Nanobody substitutions against the amidohydrolase PncC

This site on nicotinamide-nucleotide amidohydrolase PncC, from Alphaproteobacteria, mixes nonpolar side chains, charged groups and polar backbone across helices and loops. The chemical problem is to cover such a surface while making up for the water that its polar groups lose. Structures and binding changes alike come from a computer model's assessment of each variant's interface, not from measurement.

Target sequence: MTDILYLKERARVLIARYAEKDLKIATAESCTGGLLAGLLTEVPGSSAVLDRGFVTYSNEAKHEMIGVPVDLLVSYGAVSSEVAMAMASGAHFCSNADVAISITGIAGPDGGTKDKPVGLVYFGLAHGKTEAKHVQCFFENTGRDGIRFQALVQALELLENFIENT

Starting nanobody (VHH, 118 residues): ELQLVESGGGLVQAGGSLTVSCAASGRTSSIVLMGWSRQAPGKERELVAVILGGGNTKYADTVKGRFTISRDNAKNTLYLQMNSLKPEDTAMYYCAASLLVSYDFDYWGQGTQVTVSG

Predicted complex (target, then binder):
């Protein structure tokens, strides 16, 4: 059972911590469709922390909005570590954020293959002038809503770990 | 091999306007990000403006509202229209390009000098 109250409480704490450190977030979302940005903006005072969100659902949008190289999309596909890192780098460059997070994956029910099954989700994280990092997750296929929920939990965890380690 | 050649620099009076150009040749279809940086004597290179392949732009605060970056994809040419020029805008202006969206550009031109007098 998804627990939206759990996500909202984690988001509230996250926003408070980022605001205290004067750090801003940008998001680039594909399979989550803007749900991460929506979750963050549920929190009163989030305007001090969330700089902007990019919903780059199509490959064209990934290239046009945040500059994901076409060669990466052709060579590795949208659901890949390479594209996740490029999405995060693009969102960071195209924003005033201190950290940018990206999400690209296969939420289902269709779109999976043997090599890239439903539940495969990549995350990118970019900050400063360093090369972006990625995380690969294989979420249990609990349906489209369940996979998107698990992706939001992972995204919050990555943003939490970022401020713990800075 | 991707090459970038700037032109159009010169001497201009304060309050005047000038357009600099950058011709790109070689593997231009792989360019994701182009931009202009400038370096005044004794100062570090400063990013002035950038443009993505999709047309999105970003400007340094010091030039916002006065400078306009644009790109003609058919001619593989990048432009910087500089209006309301100030002596502080005096610098060598460099065209830059990257195959990725990053703060570090992979390719640079040799630069064109802009000098604002008065």
């Amino acid at each position: 059972m998804t627990d939206i109250l759990y996500l909202k409480e984690r988001a509230r704490v996250l926003i408070a911590r980022y605001a205290e450190k004067d750090l801003k977030i940008a998001t680039a979302e594909s399979c989550t469709g803007g749900l991460l940005a929506g979750l963050l903006t549920e929190v009163p005072g989030s305007s001090a922390v969330l700089d902007r969100g990019f919903v780059t659902y199509s490959n064209e949008a990934k290239h046009e909005m945040i500059g994901v190289p076409v060669d990466l999309l052709v060579s590795y596909g949208a659901v890949s570590s390479e594209v996740a890192m490029a999405m995060a780098s693009g969102a960071h460059f195209c924003s005033n954020a201190d950290v940018a997070i990206s999400i690209t994956g296969i939420a289902g029910p269709d779109g999976g293959t043997k090599d890239k099954p439903v539940g495969l989700v990549y995350f990118g994280l970019a900050h400063g002038k360093t090369e972006a990092k990625h995380v690969q997750c294989f979420f249990e296929n609990t349906g489209r809503d369940g996979i998107r929920f698990q992706a939001l939990v992972q995204a919050l965890e990555l943003l939490e770990n970022f401020i713990e380690n800075t | 091999e991707l090459q970038l050649v700037e032109s159009g620099g010169g001497l201009v009076q304060a309050g005047g306007s000038l357009t600099v150009s950058c011709a790109a040749s070689g593997r231009t279809s792989s360019i994701v990000l182009m931009g202009w940086s400038r370096q005044a004597p004794g100062k570090e290179r400063e990013l002035v403006a950038v443009i993505l392949g999709g047309g999105n732009t970003k400007y340094a605060d010091t030039v916002k509202g006065r400078f306009t970056i644009s790109r003609d994809n058919a001619k593989n040419t990048l432009y910087l229209q500089m209006n309301s020029l100030k002596p502080e805008d005096t610098a060598m202006y460099y065209c830059a390009a990257s195959l990725l969206v990053s703060y570090d550009f992979d390719y640079w031109g040799q630069g064109t000098q802009v000098t604002v007098s008065g």

Numbering is sequential along each chain, not by an antibody scheme. Each candidate is made from and compared with the parent sequence, the best design so far. The starting nanobody has no reliably predicted position on the target.

Against the target, the N56V/L100P form, altered in the binding loops CDR2 and CDR3, is predicted to perform worse than the parent sequence. Neither design docks convincingly, so contacts cannot explain the difference. The starting sequence stays.

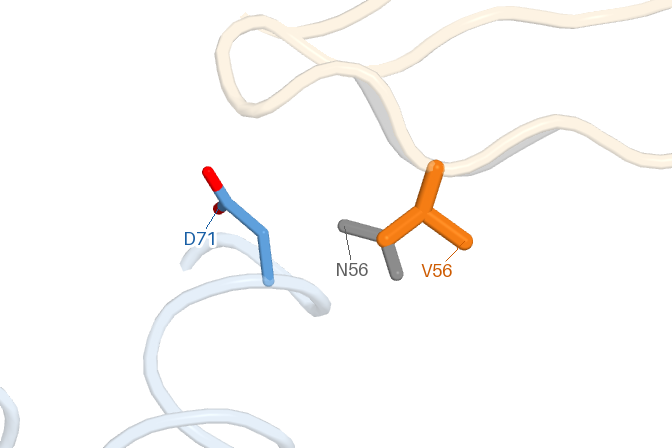
N56V near target Asp71, with the old binder laid onto the new pose; close-ups show the old side chain gray, the new one orange and target residues blue. Here and below, any dashes link polar atoms that lie close in one sampled model; the text follows the consensus of the predictions, so the two can differ.

Applied to the parent sequence, L99Y in CDR3 favors predicted binding. The nanobody now takes a defined position, although its Tyr99 only grazes target Pro69. So light a contact hardly explains the gain; the larger ring may instead help shape the loop. L99Y is carried forward.

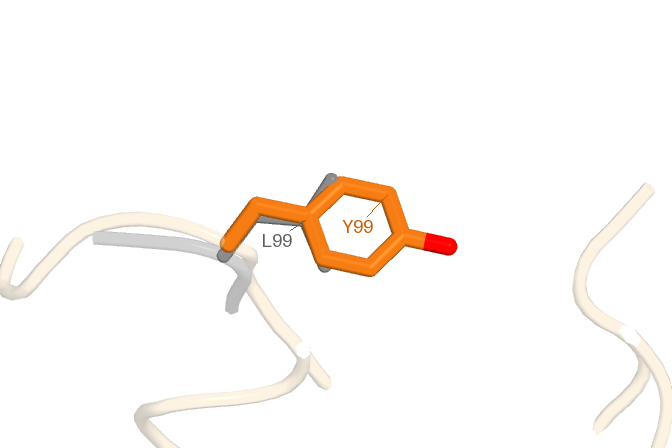
L99Y, with no target residue close enough to be drawn.

The computed effect of K58G/Y103L on binding is strongly negative. In the parent, binder Lys58 in CDR2 hydrogen-bonds to the backbone of target Phe93. Binder Tyr103 in CDR3 hydrogen-bonds to target His92 and lies against His92, Phe93 and Lys129. Neither new side chain can form hydrogen bonds, and the candidate has no settled placement. It is dropped, with the blame unresolved between the two substitutions.

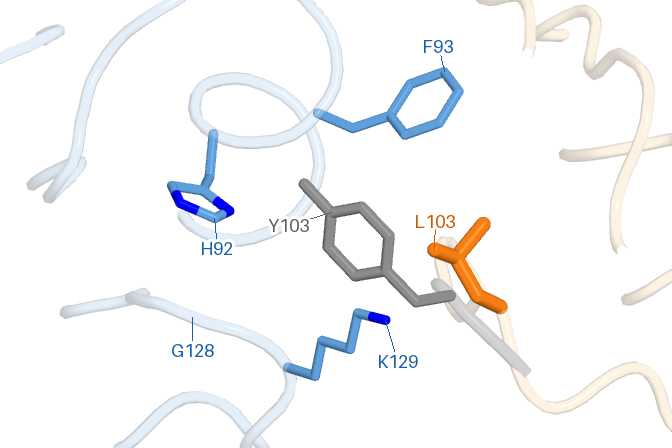
Y103L with target His92, Phe93, Gly128 and Lys129.

For V32L in CDR1, the modelled binding outlook is negative. Binder Val32 rests against target Pro69, whereas with leucine the docking becomes uncertain. Both side chains are nonpolar, which suggests that size and shape matter beside the rigid proline ring. Valine stays.

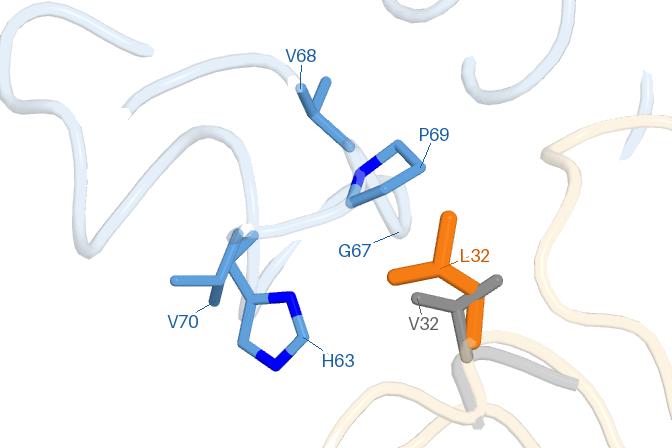
V32L laid onto the earlier design's pose, with target His63, Gly67, Val68, Pro69 and Val70.

The K58Q form is predicted to perform far worse than the parent sequence. Binder Lys58 bonds to the backbone of target Phe93, and replacing it alone leaves no dependable complex. Glutamine can donate hydrogen bonds too, so lysine's longer reach or positive charge is probably what counts. Lysine stays.

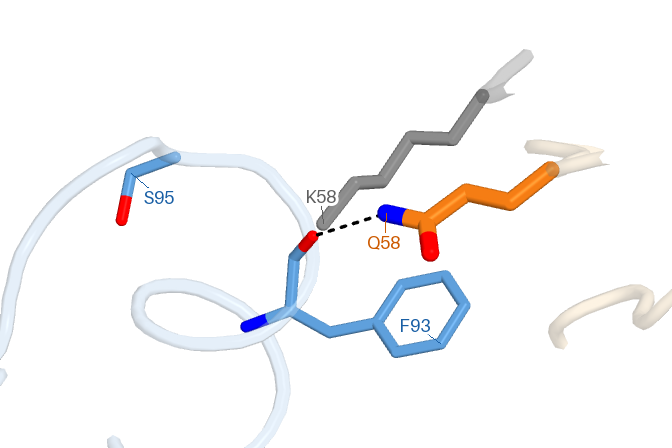
K58Q with target Phe93 and Ser95.

Applied to the parent sequence, G54N/N56I in CDR2 favors binding in the model. Binder Gly54 only brushes target Glu64, while binder Asn56 hydrogen-bonds to the backbone of target Met65. In the candidate, Asn54 takes over the bond to Met65 and Ile56 sits against target Cys94. Some packing is lost, between binder Leu52 and target Ile66 and Cys94, and between binder Tyr103 and target His92. Keeping a backbone bond while adding a nonpolar contact may outweigh this. The pair is carried forward.

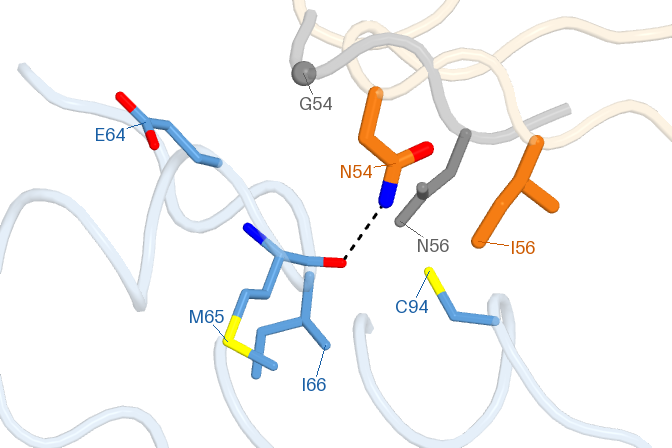
G54N/N56I with target Glu64, Met65, Ile66 and Cys94.

The predicted effect of Y103R on binding is strongly negative. Binder Tyr103 lies against target Phe93 and Lys129, but with arginine no clear binding mode emerges. Losing the ring and bringing a positive charge toward that lysine are both plausible causes. Tyrosine stays.

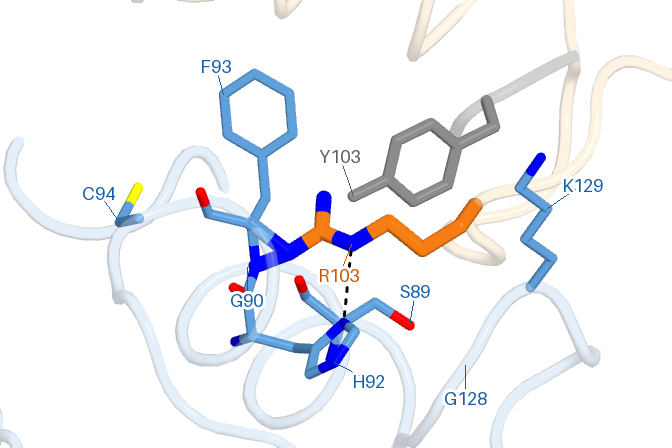
Y103R with target residues including His92, Phe93 and Lys129.

For I56N/L100I, the computed binding outlook is negative. Binder Asn56 meets target Phe93 as well as Cys94. Binder position 100 trades faint contact with target Pro69 and Leu72 for packing against Glu131, and binder Val101 shifts from target Gly67 to Ser89. An amide against nonpolar residues and a hydrocarbon against an acidic one may both be poor matches. The parent is kept.

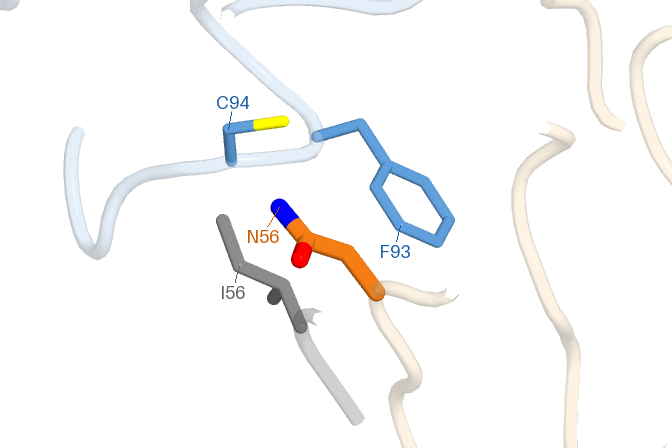
I56N with target Phe93 and Cys94.

Against the target, the S30D form is expected to perform worse than the parent sequence. Binder Ser30 in CDR1 lightly contacts target Asp71. Aspartate puts a second negative charge close to that residue, so repulsion is the likely cost. Serine stays.

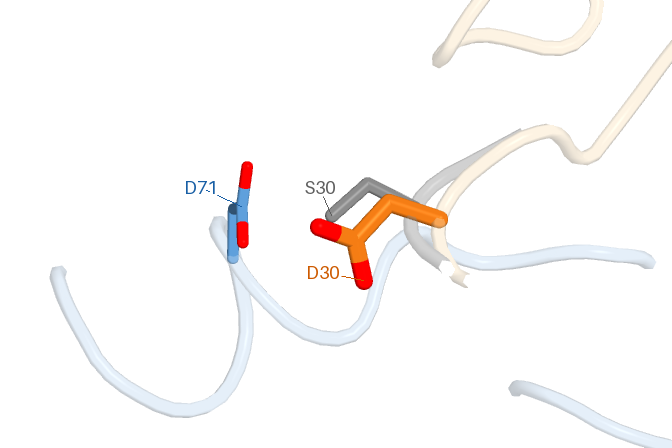
S30D with target Asp71.

Applied to the parent sequence, N54M/Y99L disfavors predicted binding. Binder Asn54 bonds to the backbone of target Met65, whereas methionine finds no lasting partner. Binder Leu99 skims target Pro69 just as tyrosine does, and binder Val32 gains contact with target Gly67. The lost bond is a plausible cause, but the candidate also undoes the helpful L99Y, so either substitution could be responsible. Neither is kept.

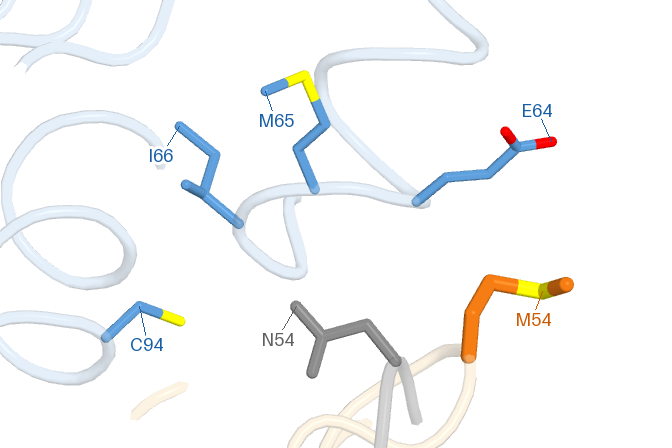
N54M with target Glu64, Met65, Ile66 and Cys94.

The modelled effect of G53S in CDR2 on binding is positive. Binder Gly53 has no consistent contact, while serine just reaches target His63 and Gly67. Elsewhere, binder Val101 gains packing against target Ser89. Serine allows fewer backbone conformations than glycine and may steady the loop, since its own contacts seem too light to explain the gain. G53S is carried forward.

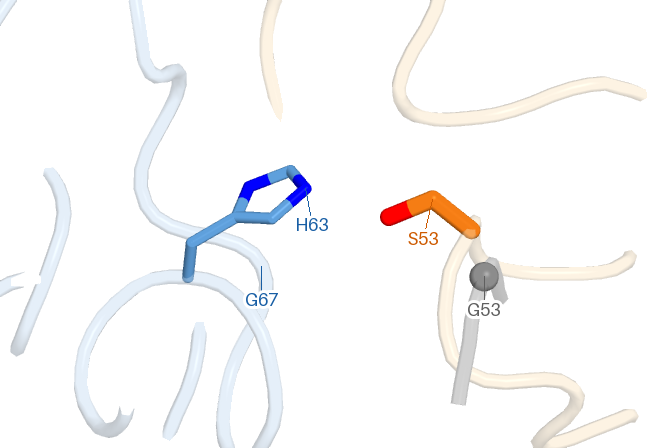
G53S with target His63 and Gly67.

For V50Y/Y99L, the predicted binding outlook is strongly negative. In the parent, binder Val50 in CDR2 presses against target Phe93 and binder Tyr99 grazes target Pro69. The candidate cannot be placed reliably. A tyrosine at position 50 may crowd the target's ring, but its effect cannot be separated from the reversal at 99. The parent is kept.

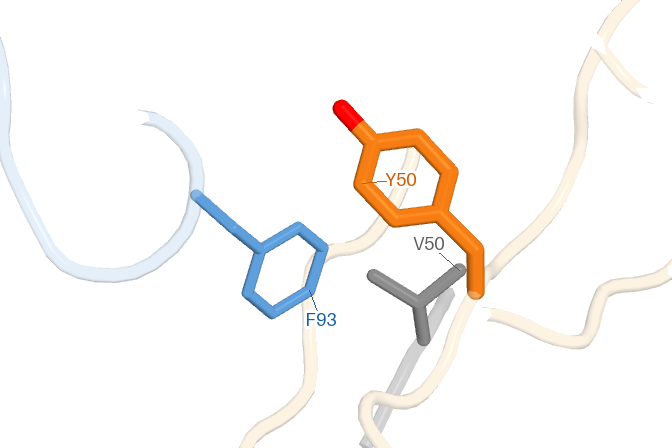
V50Y with target Phe93.

The K58H form is computed to perform far worse than the parent sequence. Binder Lys58 now hydrogen-bonds to the backbone of both target Phe93 and Ser95, and also lies along Phe93. Histidine keeps both interactions with Phe93 but loses the bond to Ser95. Like glutamine, it is shorter than lysine and usually uncharged, which again points to reach or charge. Lysine stays.

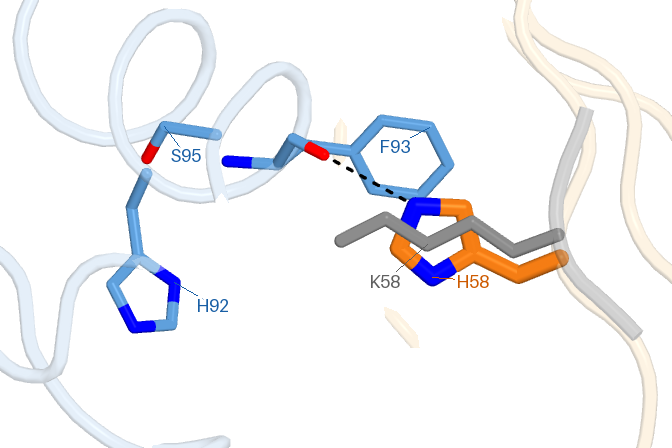
K58H with target His92, Phe93 and Ser95.

Applied to the parent sequence, L52A in CDR2 strongly disfavors predicted binding. Binder Leu52 spans target Gly67 and Phe93, and with alanine the complex is no longer well defined. A lone methyl group is probably too small to fill that space. Leucine stays.

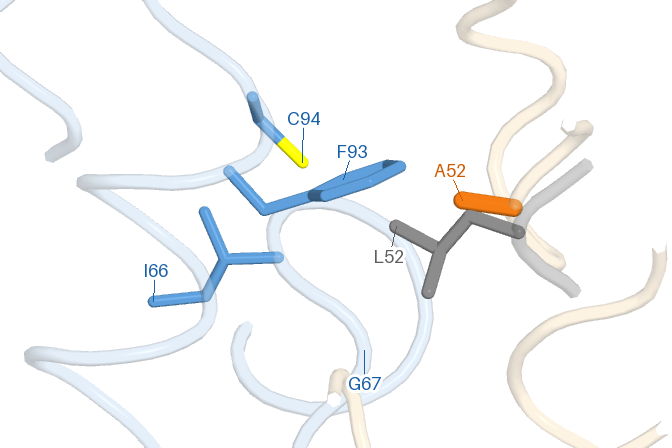
L52A with target Ile66, Gly67, Phe93 and Cys94.

The expected effect of V32G/N54V on binding is strongly negative. Binder Val32 covers target Pro69, and binder Asn54 now bonds to the backbone of target Glu64 and Met65. Glycine removes the first side chain, valine cannot replace the second's hydrogen bonds, and no trustworthy docking remains. Either loss could contribute. The parent is kept.

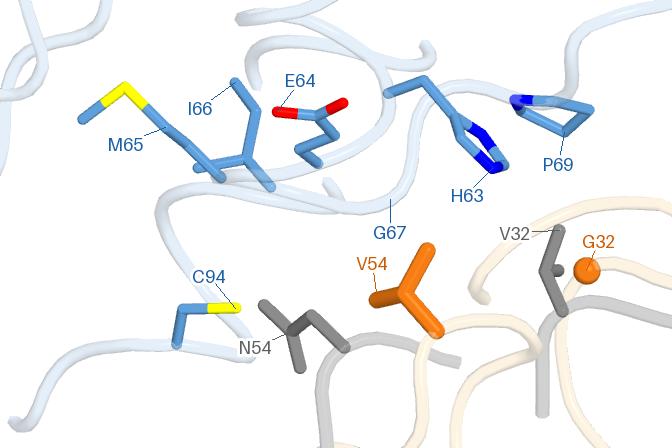
V32G/N54V with target residues including Glu64, Met65, Gly67 and Pro69.

For L33F/T57S, the modelled binding outlook is positive. Binder position 33 in CDR1 contacts target Phe93 as either leucine or phenylalanine, while position 57 in CDR2 has no persistent target contact in either form. Binder Tyr103 gives up its packing against Phe93. Ring-to-ring contact at position 33 may suit this spot better, though neither substitution is tested alone. Both are carried forward.

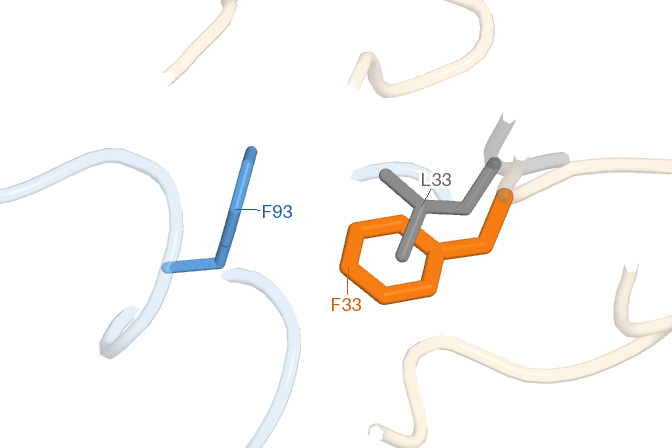
L33F with target Phe93.

The best design overall carries L33F/G53S/G54N/N56I/T57S/L99Y. It is predicted to bind far better than the start, with a confidently modelled interface.

Final sequence: ELQLVESGGGLVQAGGSLTVSCAASGRTSSIVFMGWSRQAPGKERELVAVILSNGISKYADTVKGRFTISRDNAKNTLYLQMNSLKPEDTAMYYCAASYLVSYDFDYWGQGTQVTVSG

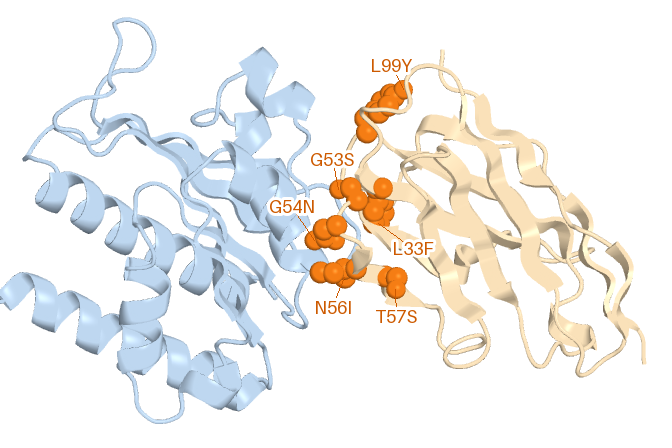
The whole final complex, with the target pale blue, the binder pale orange and side chains that differ from the start as orange spheres.

The predictions favor a binder that surrounds target Phe93 with nonpolar surface. Binder Phe33, Val50, Leu52, Ile56 and Val101 supply it, with Leu52 also reaching target Gly67, Ile56 target Cys94 and Val101 target Ser89. Beside this cluster, they favor hydrogen bonds to the target's backbone: from the long, charged binder Lys58 to Phe93 and Ser95, and from the amide of binder Asn54 to Met65.

Around that center, the modelled binder sets a compact Val32 on target Pro69, a nonpolar Leu100 on target Leu72 and an aromatic Tyr103 on target Lys129. Target Asp71 takes a salt bridge from binder Arg27 and a hydrogen bond from binder Ser30. Binder Ser53 and Tyr99 are favored despite little direct contact.

The predictions argue against negative charge at binder position 30, leucine at 32, a side chain as small as alanine at 52, shorter replacements for lysine at 58, and arginine in place of the ring at 103. Nonpolar residues at 54 and a bulky ring at 50 also look unfavorable, though that evidence comes only from paired substitutions.